The surface this nanobody covers is built around a short strand and the proline-containing loop that follows it, with helices alongside. It mixes greasy side chains with polar and charged ones, and it belongs to a TrmB N-terminal domain-containing protein from unclassified Chloroflexota. Every structure and every verdict on binding here comes from computation, not from experiment.

The target sequence: MSSQVLQADAMRNSKVRPWTFLTYHGRVLVYLVKHPQATCREIAQEAGVTERAIQKVIHDLIADGYIIRQKVGRGNNYQIHPELPMRHRMEREHAVGDLIRALG

The starting nanobody: EVQLVESGGGLVQAGGSLRLSCAASGSISSILSMGWYRQAPGKQRVVVASINDVGNTFYSNSVKGRFTISRDNAKNTVYLQMNSLKPEDTAVYYCWLFTGNYRLYWGQGTQVTVSS

Residues are numbered sequentially along each chain, without an antibody numbering scheme. At the start, the binder's CDR3 lays W96, F98 and L104 around the target's P82, while its Y102 reaches the target's helices. F58 in CDR2 rests on the target's I68 and H81, and framework residues meet the loop and nearby A95. Each mutant is compared with its parent, the best design up to that point.

W96R/L104I ranks far worse than the starting design, and the model cannot place it on the target with confidence. In the parent, the binder's W96 lies against the target's P82 and E83, and its L104 also touches P82. Arginine might seem a good partner for a glutamate, but it gives up a broad ring suited to covering proline, while isoleucine branches closer to the backbone than leucine. Either change could spoil the fit.

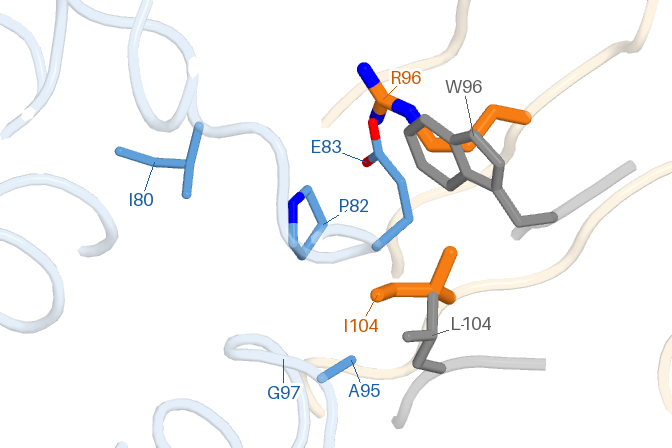
W96R/L104I near the target's P82, E83 and A95, with old side chains in gray, new ones in orange and target residues in blue. These views use one predicted model apiece and draw its polar contacts as dashes; some don't hold up in repeat predictions, and the text doesn't count them.

With S33K/F98M, the predicted loss is large, and no reliable pose emerges. The binder's S33 only grazed the target's P82, whereas its F98 sat against P82, G97 and I100. Methionine keeps the greasiness of phenylalanine without its rigid, flat face, and lysine brings a charge close to that patch. Their effects cannot be separated here.

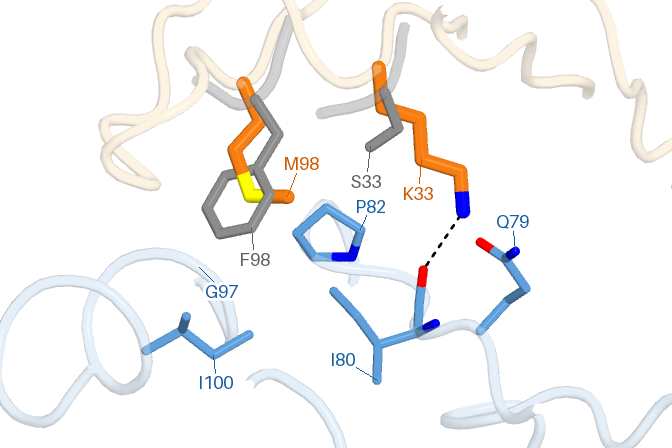
S33K/F98M beside the target's Q79, I80, P82, G97 and I100.

N56T/F98Y comes out behind in the prediction. The binder's Y98 still meets the target's P82 and G97 but loses I100, perhaps because the added hydroxyl suits that nonpolar spot poorly. In CDR2, N56 brushed the target's Q70, N77 and Q79, and threonine brushes only Q70. A new contact between framework R45 and the target's P85 does not make up the difference.

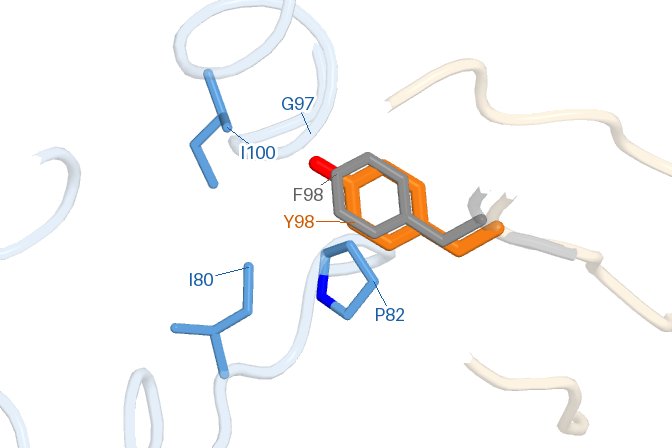
F98Y with the target's I80, P82, G97 and I100.

Y102L/L104R is predicted to diminish binding sharply, leaving the docking uncertain. The parent's Y102 spans the target's V33, K34, I100, R101 and G104, a stretch that leucine would probably struggle to cover. Arginine at binder position 104, meanwhile, puts a charge where leucine had a hydrophobic contact with the target's P82.

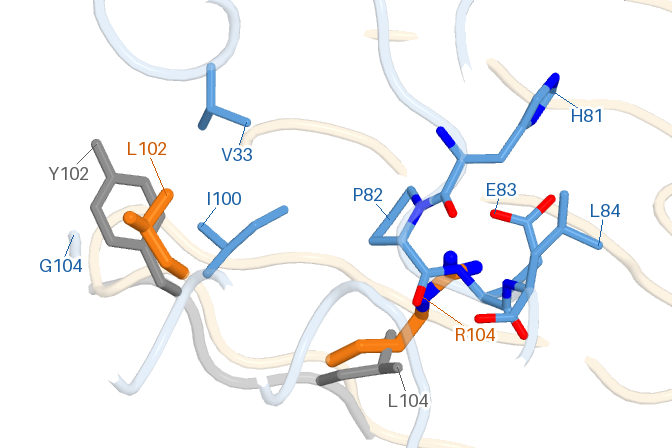
Y102L/L104R laid onto the parent's pose, near the target's V33, P82, E83 and I100.

The mutant N56E/L104W falls far behind in the prediction and has no trustworthy pose. Tryptophan is hydrophobic like the leucine it replaces, but may be too bulky for the space beside the target's P82. Glutamate adds both length and charge where the binder's N56 made only light contact, so it could also be responsible.

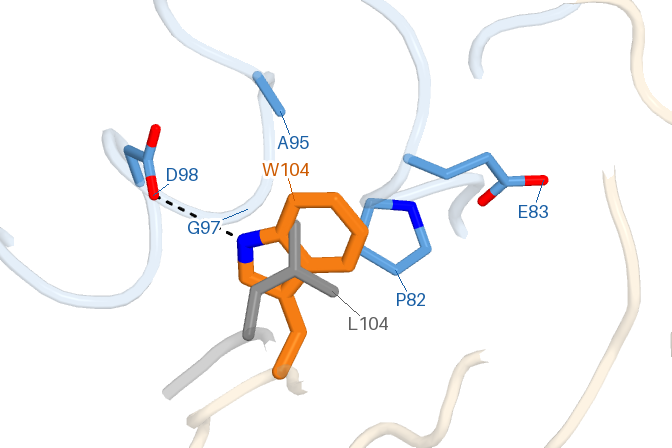
L104W next to the target's P82, E83, A95 and G97.

In CDR1, L32Y/S33Y is predicted to bind better. Where serine hardly reached the target's P82, the binder's Y33 lies along Q79 and I80 and forms a hydrogen bond with the I80 backbone. Tyrosine suits a strand edge like this, with a ring to cover side chains and a hydroxyl to meet the main chain. The binder's Y32 lightly touches the target's V33, where leucine had no consistent contact. Position 33 looks like the larger contributor, though the two changed together. This mutant becomes the parent.

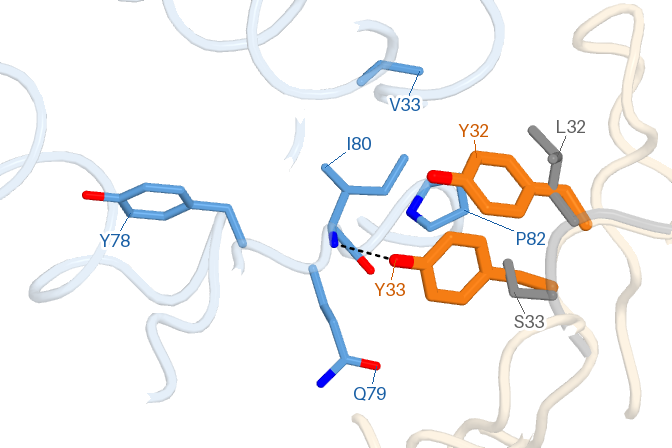
L32Y/S33Y against the target's V33, Q79, I80 and P82.

Y32R/F98W leaves predicted binding about where it was. The binder's R32 skims the target's V33 much as tyrosine did. Its W98 keeps the contacts of phenylalanine, which in this parent include the target's I80, and extends to V33. Elsewhere, the binder's Y33 picks up the target's P82 and L104 picks up G97, while Y102 lets go of K34. With no net advantage, neither mutation is kept.

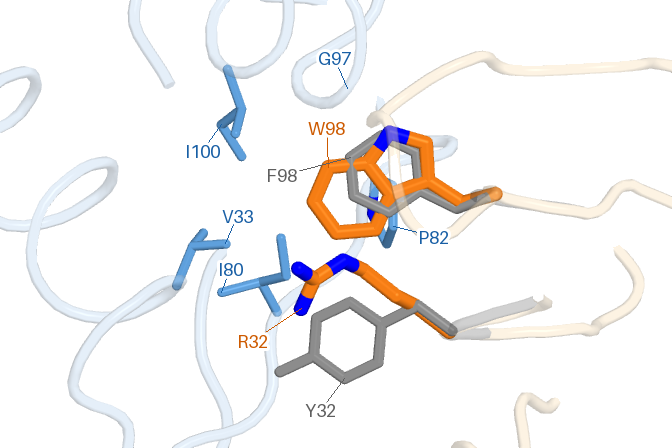
Y32R/F98W among the target's V33, I80, P82, G97 and I100.

For Y33H/N56D, the prediction is a steep loss, with no dependable placement on the target. Histidine is shorter than tyrosine and may be unable to both cover the target's Q79 and reach the I80 backbone. Aspartate adds a charge where the binder's N56 sat loosely by the target's N77 and Q79. This pair alone cannot show which mutation matters.

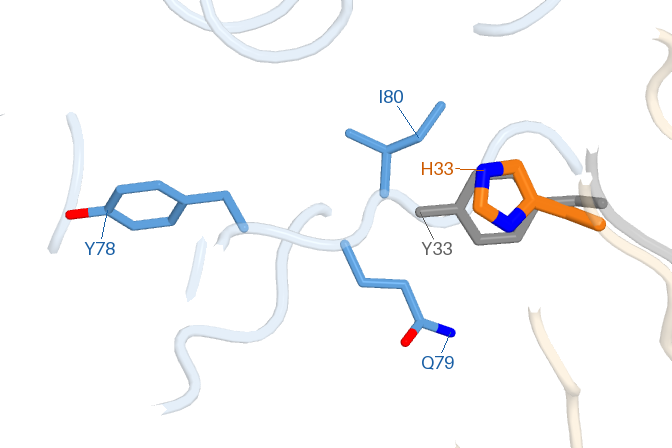
Y33H beside the target's Y78, Q79 and I80.

F98W on its own ranks worse. The tryptophan again touches the target's V33 in addition to I80, P82, G97 and I100, so the contacts do not explain the drop. The larger ring may fit less comfortably even while touching more. The comparison suggests that Y32R offset this cost when the two were paired.

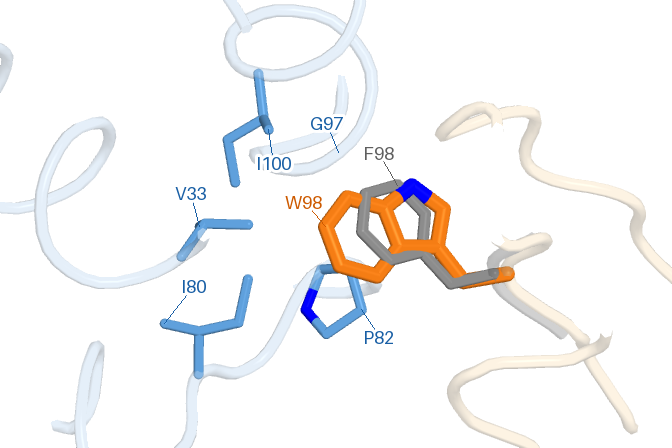
F98W with the target's V33, I80, P82, G97 and I100.

N56D on its own ranks better. The glancing contacts of asparagine give way to a hydrogen bond with the target's N77 and closer packing against Q79, and the binder's L104 gains the target's G97. Aspartate is nearly the same size as asparagine, but its carboxylate is a stronger hydrogen-bond acceptor, a plausible match for the amide of N77. This also points to histidine as the likely problem in Y33H/N56D. D56 joins the parent.

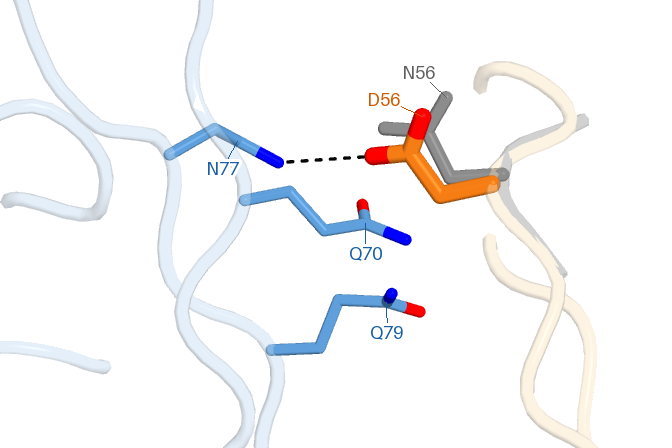
N56D near the target's Q70, N77 and Q79.

Y33F/D56E is predicted to bind far worse. The binder's F33 still rests on the target's Q79 but, lacking a hydroxyl, loses the backbone hydrogen bond to I80, along with the packing there. E56 keeps the charge of aspartate yet finds no lasting contact, which suggests that length matters at this position. The binder's Y32 also loses a hydrogen bond that it makes to the target's V33 backbone in the current parent.

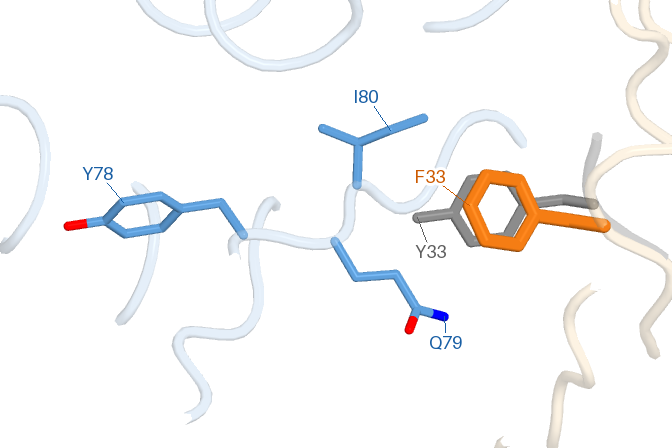
Y33F alongside the target's Y78, Q79 and I80.

Restoring the original serine with Y33S brings a large predicted loss. The contacts with the target's Q79 and I80 disappear, leaving a faint touch on P82, and the binder's D56 loses its hold on N77 and Q79 as well. This single mutation isolates the value of Y33 and suggests that the tyrosine helps seat CDR2 against the same strand.

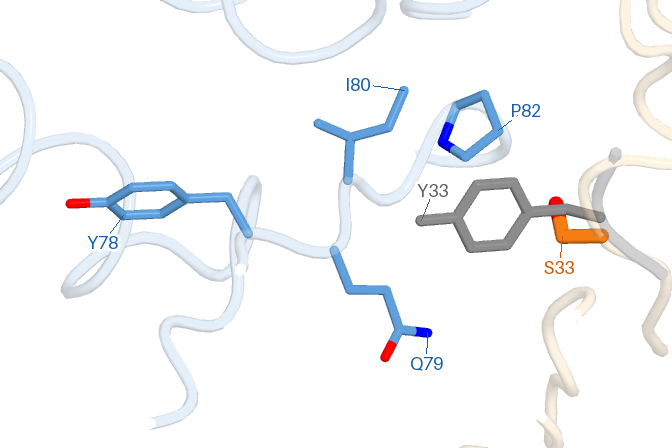
Y33S with the target's Y78, Q79, I80 and P82.

D56S/F98L is predicted to diminish binding. Serine drops the hydrogen bond to the target's N77 and only just reaches Q79. Leucine holds on to the target's P82 but not I80, G97 or I100. The binder's Y102 also slips off the target's R101, while framework Y37 gains a contact with E83. Both new side chains appear too small to do the work of the old ones.

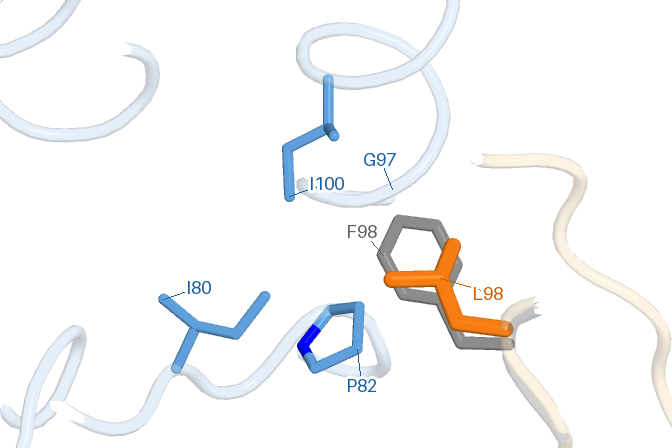
F98L facing the target's I80, P82, G97 and I100.

T57I/G100S comes out ahead in the prediction, although the contacts offer no clear reason. The binder's T57 made a backbone hydrogen bond to the target's Q79, whereas I57 merely brushes Q70 and Q79. Binder position 100 has no regular contact as either glycine or serine, and Y102 loses the target's K34. An effect on the shape or stiffness of the binder's loops is possible but unproven. Both mutations are carried forward.

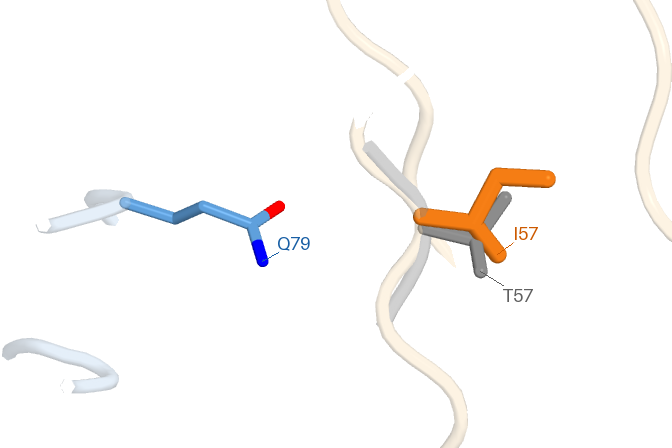
T57I next to the target's Q79.

Y32P/Y102E ranks far worse, and its position on the target is unresolved. Proline removes the tyrosine that was hydrogen-bonded to the target's V33 backbone, and it constrains CDR1. Glutamate at binder position 102 could in principle pair with the target's R101, but it is a poor substitute for a ring lying across V33, I100 and G104. Either loss could account for the result.

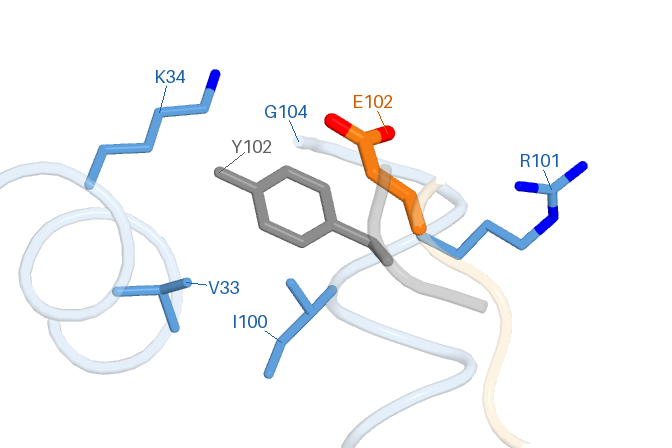
Y32P/Y102E laid onto the parent's pose, showing Y102E near the target's V33, K34, I100, R101 and G104.

The single mutation F98V is predicted to weaken binding greatly, and the model finds no convincing pose. Valine is hydrophobic but short and branched, and probably cannot bridge the target's I80, P82, G97 and I100 as phenylalanine does. Greasiness alone does not seem to be enough here.

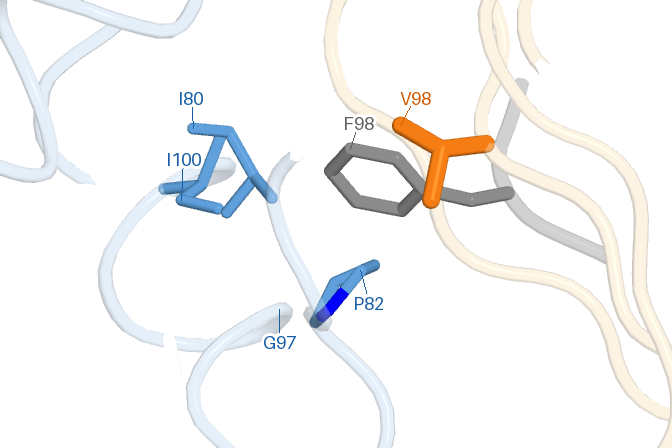
F98V amid the target's I80, P82, G97 and I100.

F98L/Y102H also ends up far behind in the prediction, without a credible docking. Leucine covered less of the target than phenylalanine when it appeared earlier, and histidine offers a smaller, more polar ring than the tyrosine that spans the target's V33, I100, R101 and G104. Shrinking both may leave CDR3 too little to hold on with.

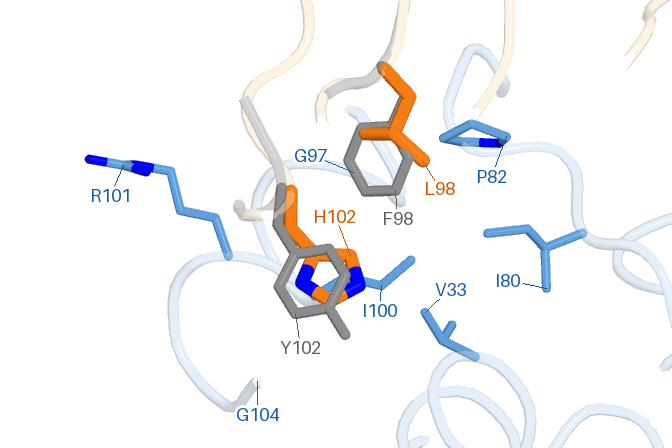
F98L/Y102H laid onto the parent's pose, with the target's V33, I80, P82, I100 and R101.

The best design overall is therefore L32Y/S33Y/N56D/T57I/G100S. It ranks far better than the starting nanobody, and its interface is predicted with confidence.

Its sequence: EVQLVESGGGLVQAGGSLRLSCAASGSISSIYYMGWYRQAPGKQRVVVASINDVGDIFYSNSVKGRFTISRDNAKNTVYLQMNSLKPEDTAVYYCWLFTSNYRLYWGQGTQVTVSS

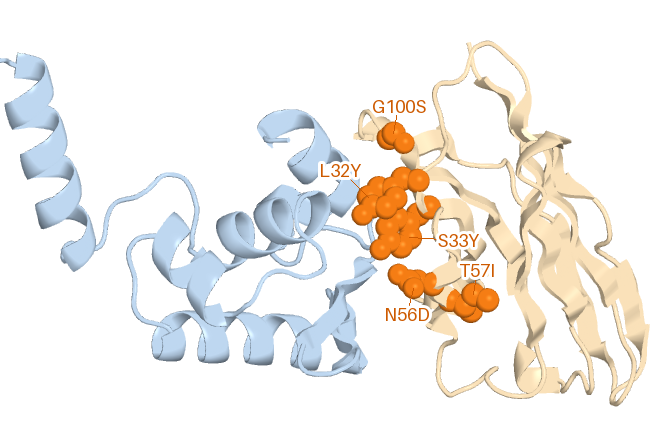
The whole final complex, with the target in pale blue, the binder in pale orange and the side chains that differ from the start as orange spheres.

What the predictions favor on this target is aromatic cover over its nonpolar center, with well-placed hydrogen bonds along the neighboring strand. The patch formed by the target's I80, P82, G97 and I100 prefers phenylalanine at binder position 98: valine and tryptophan each rank worse alone, and no mutant carrying leucine, methionine or tyrosine there matches its parent. The strand favors tyrosine at binder position 33, to cover Q79 and bond to the I80 backbone, and a short acidic aspartate at 56 to meet N77.

Around these, the favored design keeps the binder's W96 and L104 against the target's P82, Y102 across its helices, Y32 at the backbone of its V33 and F58 on its I68 and H81. The case for these is less direct, since F58 was never varied and the others changed only in pairs. The binder's I57 and S100 are favored together, for reasons that remain unclear. The predictions argue against shrinking the interface aromatics, lengthening the acid at 56, or trading the hydrophobic side chains around the target's P82 for charged or bulkier ones.